Target, a thioredoxin family protein from a Thermoprotei archaeon: MVKIIEIIGSEPPCPKCRATYKIVEEVVKDLGINVRVEKRSATSREVISKYGIVITPAIAIDGVLKIIGRVPTKKEVLDLLSSN

Starting minibinder: WEQLLRIFERAAEQMIAAAPGDDDEEDEDLQHDFLNFLAQLEVVVEMKLPPRKARRVLRHVRFAKRIARQRHSRRFLRRLIRRFIRRLRRLRL

All target–binder structures were computed, and the outcomes drawn from them are predictions rather than measurements.

## Variant 1

F8H/Q40K was far inferior by the score to the starting design, which remained the parent sequence. Binder F8, in helix 1, had rested on target I53. Binder Q40, in helix 2, had fitted against target A42, T43 and I53 and hydrogen-bonded to the V54 backbone. The variant could not be placed reliably on the target. Lysine probably suited this uncharged site poorly, although its effect was not separated from that of F8H.

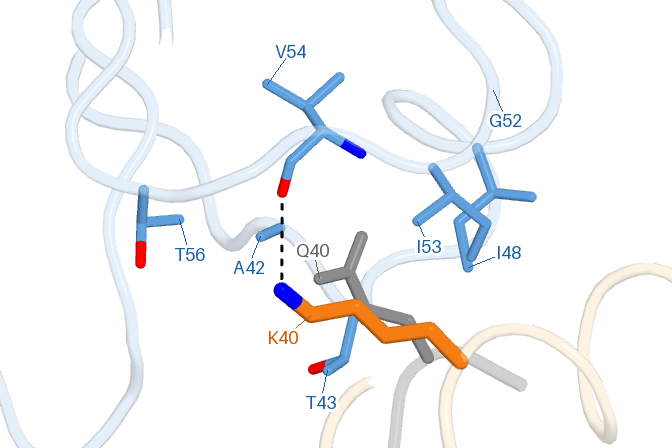
Binder Q40K (old side chain gray, new orange) among target residues (blue), including A42, T43, I53 and V54. The close-ups each come from a single predicted structure, whose polar contacts are dashed; the description keeps to bonds found in a majority of the models.

## Variant 2

By the score, V44E/M47E was greatly inferior and was discarded. Along helix 2, binder V44 had lain against target I48 and I53, and binder M47 against target R45. No dependable complex was obtained with the glutamates. Placing a carboxylate against isoleucines was likely costly, and any attraction to the target arginine apparently failed to compensate.

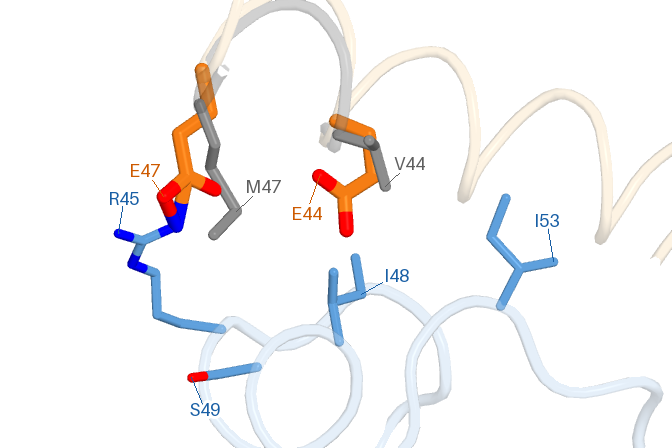
Binder V44E/M47E with target R45, I48, S49 and I53.

## Variant 3

N36H/F37K/Q40A proved far inferior by the score and was not retained. Binder N36 had only skimmed the target around S10, T43 and T56, whereas binder F37 and Q40 had both contacted target I53. The variant's binding mode was unresolved. Plausible causes were the charge replacing the phenyl ring and the inability of the alanine side chain to hydrogen-bond to the target V54 backbone.

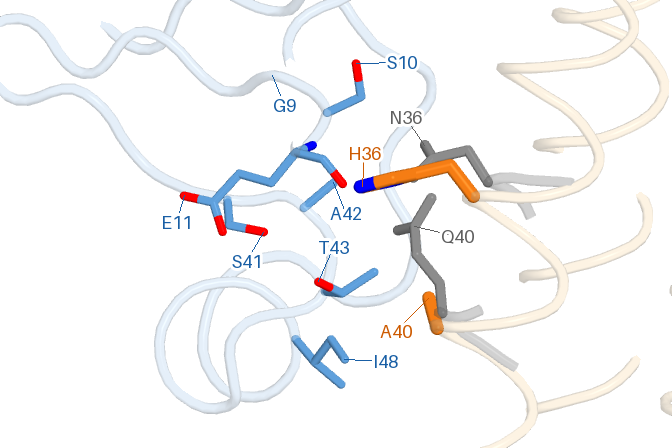
Binder N36H/Q40A near target S10, A42, T43 and I48.

## Variant 4

The combination Q14E/D29E/V43S was dropped as markedly inferior by the score. In the parent sequence, binder Q14 had grazed target I55, binder D29 had met target K16, and binder V43 had leaned on target I48. Modelling gave no trustworthy arrangement for the variant. Serine may have been too small and polar to cover the isoleucine, but the new glutamates could also have contributed.

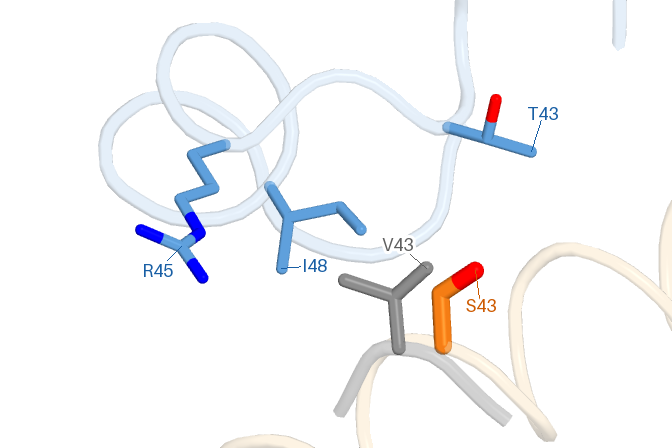
Binder V43S with target T43, R45 and I48.

## Variant 5

F37E/L41G/V43P was far inferior by the score, leaving the parent sequence unchanged. Binder F37 and, marginally, L41 had touched target I53, while binder V43 had contacted target I48. The variant had no well-defined position on the target. Glutamate put a charge at a nonpolar contact, and glycine and proline both tend to destabilize helices, so helix 2 itself may have been compromised.

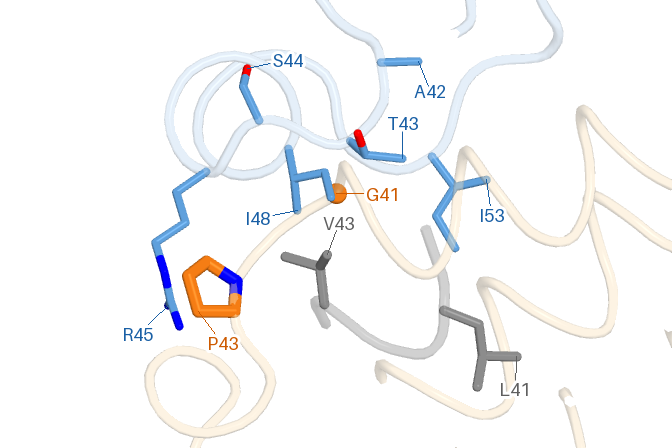
Binder L41G/V43P, superimposed on the parent pose, near target T43, R45, I48 and I53.

## Variant 6

E2A/V44M was far superior by the score and became the parent sequence. Binder position 2 made no persistent target contact before or after the change. Binder M44 lay against target I48 and I53, as valine had. The longer, flexible methionine may have filled the space between these isoleucines more fully. Its location made it the likelier contributor, though neither change was tested alone.

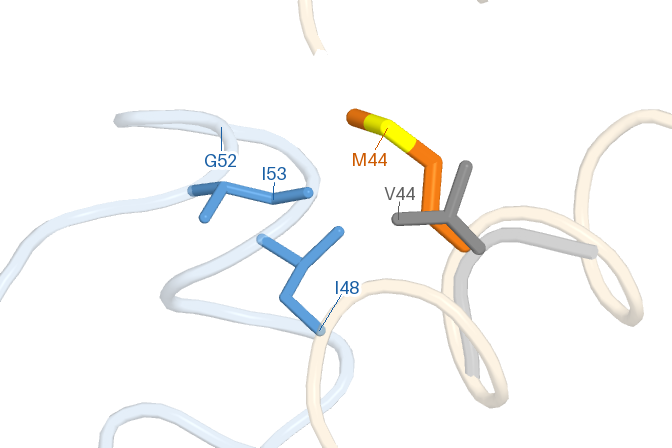
Binder V44M with target I48, G52 and I53.

## Variant 7

Relative to the new parent sequence, M15V/N36H/K48R was inferior by the score and was set aside. Binder V15 kept methionine's contact with target I55. At binder position 36, a hydrogen bond to target T56 gave way to histidine packing against target S10 and T43. Binder position 48 had no lasting target contact in either form. The shorter valine may have covered target I55 less well, but the contacts did not identify the cause.

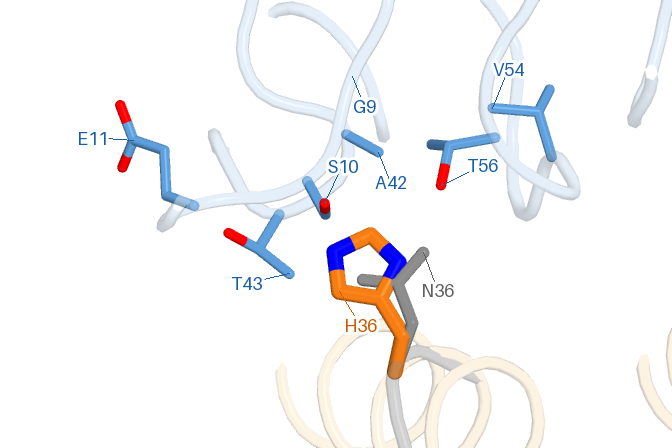
Binder N36H near target S10, T43 and T56.

## Variant 8

A18L/N36H/L41V was superior by the score, and all three changes were carried forward. Binder L18 reached target I55 and G69, where alanine had made no stable contact. Binder H36 again traded the hydrogen bond to target T56 for packing against S10 and T43, and binder H32 lost its hydrogen bond to target S10. Binder V41, like leucine, only brushed target I53. The added nonpolar contact plausibly outweighed the lost bonds. Because N36H had now accompanied both a gain and a loss, its own effect remained uncertain.

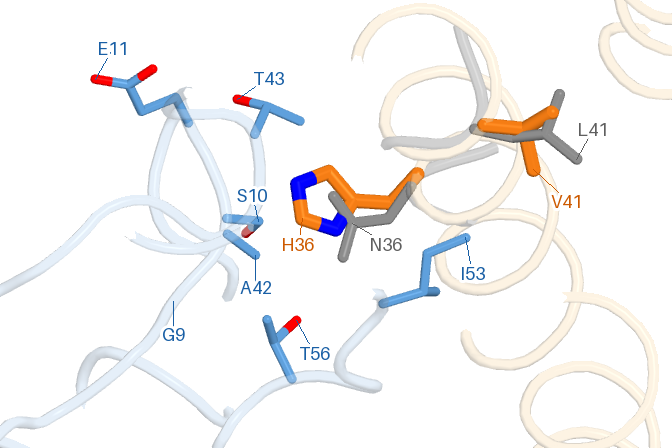
Binder N36H/L41V near target S10, T43, I53 and T56.

## Variant 9

With F8I/V61S, the design was superior by the score and replaced the parent sequence. Binder I8 only grazed target I53, against which phenylalanine had packed. Binder position 61, in helix 3, formed no regular target contact as either valine or serine. The contacts did not explain the gain, but an aromatic ring at binder position 8 was evidently dispensable in this background.

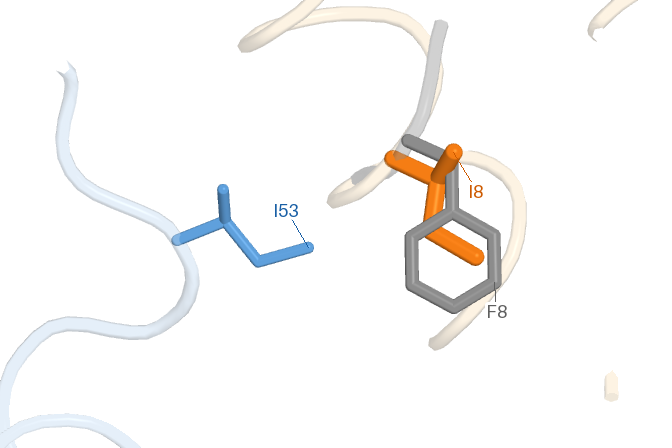
Binder F8I beside target I53.

## Variant 10

I8N/A11S/F37Y was inferior by the score by a wide margin and was rejected. Binder N8 still touched target I53 lightly, while binder S11 and Y37 preserved their predecessors' packing against it. The serine even added a hydrogen bond to its backbone. All three changes, however, made the surroundings of this hydrophobic target residue more polar, and stripping water from the new groups may have cost more than the bond returned.

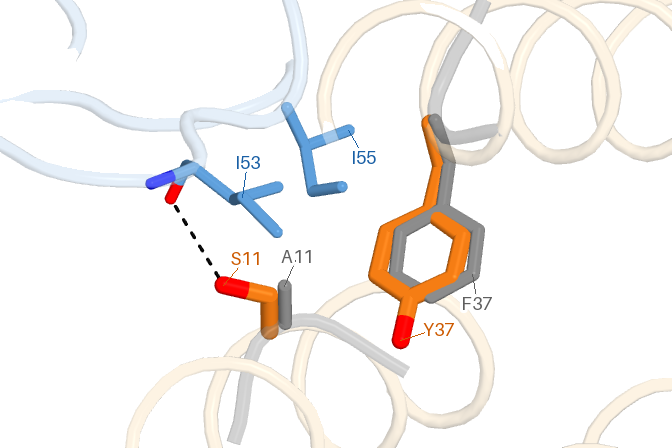
Binder A11S/F37Y with target I53 and I55.

## Variant 11

By the score, A19E/M44F was inferior, and the parent sequence was kept. Binder E19, in a loop, formed a salt bridge with target K16, where alanine had lacked a consistent partner. Binder F44 retained methionine's contacts with target I48 and I53, but binder I7 lost its packing against target I53. The rigid ring may have disturbed the neighbouring fit. The new salt bridge was not enough to yield a net gain.

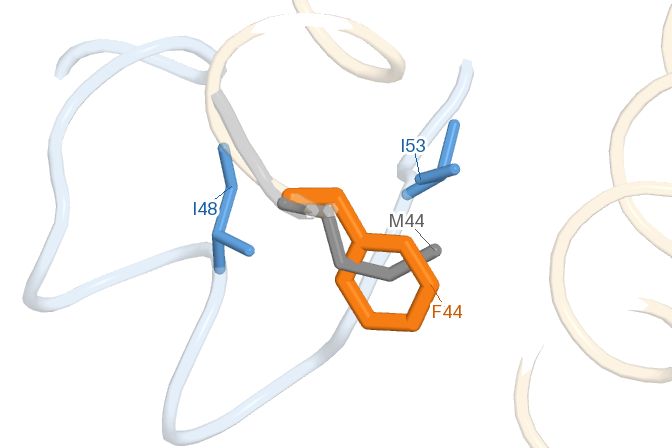
Binder M44F with target I48 and I53.

## Variant 12

Q40F/V43L was greatly inferior by the score and was not adopted. Binder Q40 had combined packing against target A42, T43 and I53 with a hydrogen bond to the V54 backbone, and binder V43 had adjoined target I48. No reliable complex emerged for the variant. A phenyl ring could not supply that hydrogen bond, and either enlarged side chain might have crowded the interface.

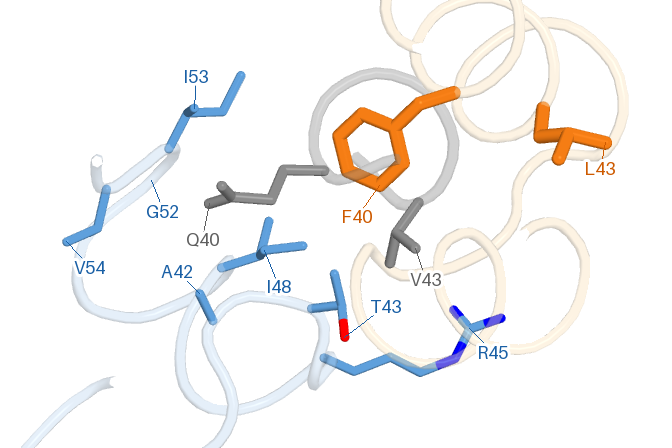
Binder Q40F/V43L, superimposed on the parent pose, near target A42, T43, I48, I53 and V54.

## Variant 13

The variant I7M/L18Y/V41A was inferior by the score and was discarded. Binder Y18 did not sustain leucine's contacts with target I55 and G69. Binder I7 and V41 had both packed against target I53, whereas M7 merely brushed target G52 and A41 only grazed target I53. Binder I8 gained closer contact with that isoleucine, but the overall thinning of nonpolar packing probably accounted for the decline.

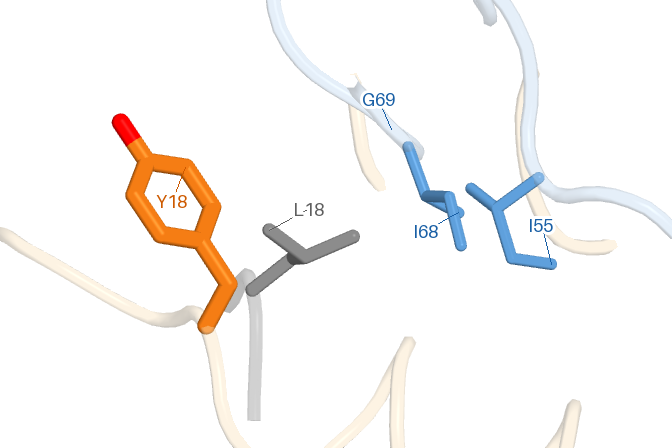
Binder L18Y with target I55, I68 and G69.

## Variant 14

Q40F/M47G was far inferior to the parent sequence by the score and went no further. The changes removed the binder glutamine that bonded to the target V54 backbone and the methionine that spanned target R45 and I48. The variant's placement was uncertain. Both variants containing Q40F had thus fared badly, consistent with a need for glutamine, although each carried a second interface change.

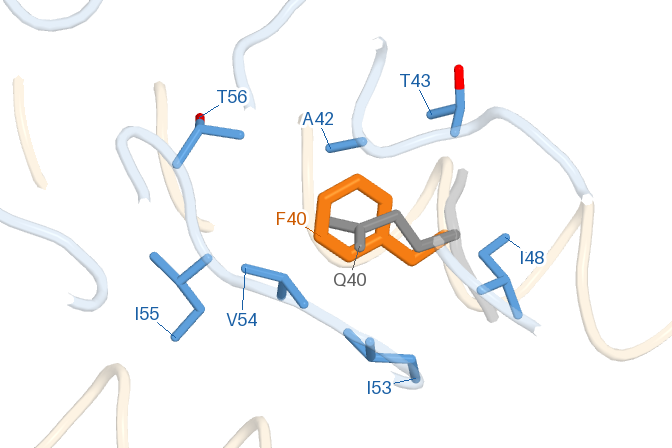
Binder Q40F near target A42, T43, I53 and V54.

## Variant 15

Judged by the score, M15L/D33E/M44Q was far inferior and was rejected. Binder M15 had rested on target I55, binder D33 had lightly touched target I55 and T56, and binder M44 had covered target I48 and I53. No convincing binding mode was found. Glutamine resembles methionine in length but ends in a polar amide, which likely suited the isoleucines poorly. Effects of the other two changes could not be excluded.

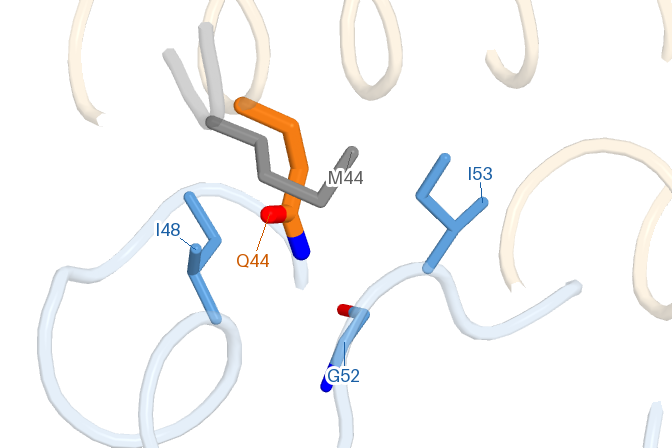
Binder M44Q with target I48, G52 and I53.

## Variant 16

M15F/M47S was markedly inferior by the score, so both methionines were retained. Despite its bulk, binder F15 made only glancing contact with target I55. Binder S47 scarcely reached target R45 and no longer met I48, and binder H32 lost its packing against target C14. Neither a rigid ring nor a short polar group appeared to reproduce the flexible reach of methionine at these sites.

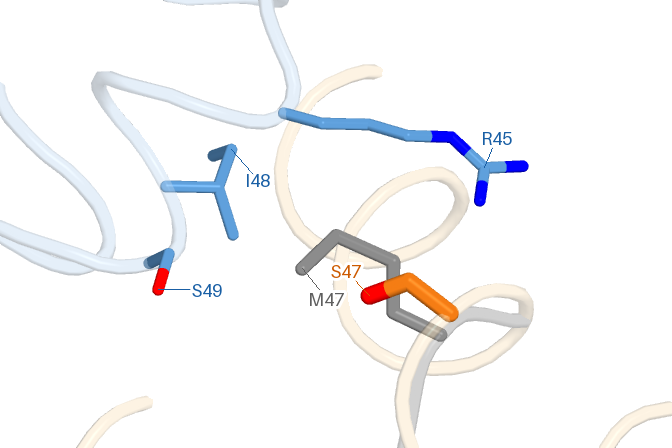
Binder M47S with target R45, I48 and S49.

## Variant 17

A11L/M47E was far inferior by the score and was not carried forward. Binder A11 had sat against target I53, and binder M47 against target R45 and I48. The variant could not be positioned with confidence. Leucine may have overfilled a space suited to a methyl group, while glutamate would have brought charge close to target I48. As in variant 2, offering target R45 an acidic partner did not rescue the design.

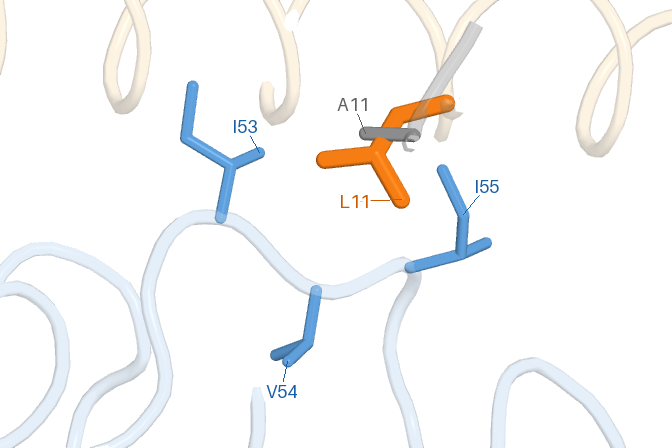
Binder A11L with target I53, V54 and I55.

## Final design and target preferences

The best design was variant 9, which carried E2A/F8I/A18L/N36H/L41V/V44M/V61S relative to the starting design. It was far superior to that design by the score, and its interface was predicted with confidence.

Final sequence: WAQLLRIIERAAEQMIALAPGDDDEEDEDLQHDFLHFLAQVEVMVEMKLPPRKARRVLRHSRFAKRIARQRHSRRFLRRLIRRFIRRLRRLRL

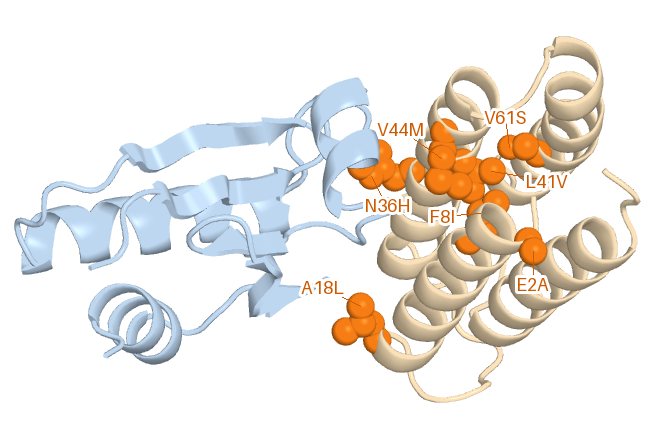
The final complex, with the target pale blue, the binder pale orange and side chains that differ from the start shown as orange spheres.

The predictions favored close nonpolar coverage of target I48, I53 and I55 by binder helices 1 and 2. Because changes always came in groups, preferences at single positions remained inferences. Target I53 was best surrounded by binder I7, a small A11, an aromatic F37, V41 and a flexible M44. Target I48 was covered by binder V43, M44 and M47, the last also reaching target R45. Target I55 was best served by the nonaromatic binder residues M15 and L18.

Among polar residues, the predictions favored keeping binder Q40, with its hydrogen bond to the target V54 backbone. Binder D29 formed a salt bridge with target K16, binder H32 met target C14, and binder H36 lay against target S10 and T43, although their individual value was less clear. The predictions disfavored new charged or polar groups facing the target isoleucines, added bulk at binder positions 11 and 40, aromatic rings at 15, 18 and 44, and glycine or proline in helix 2. Variants that gained a hydrogen bond or salt bridge while compromising the nonpolar interface were predicted to be poorer binders.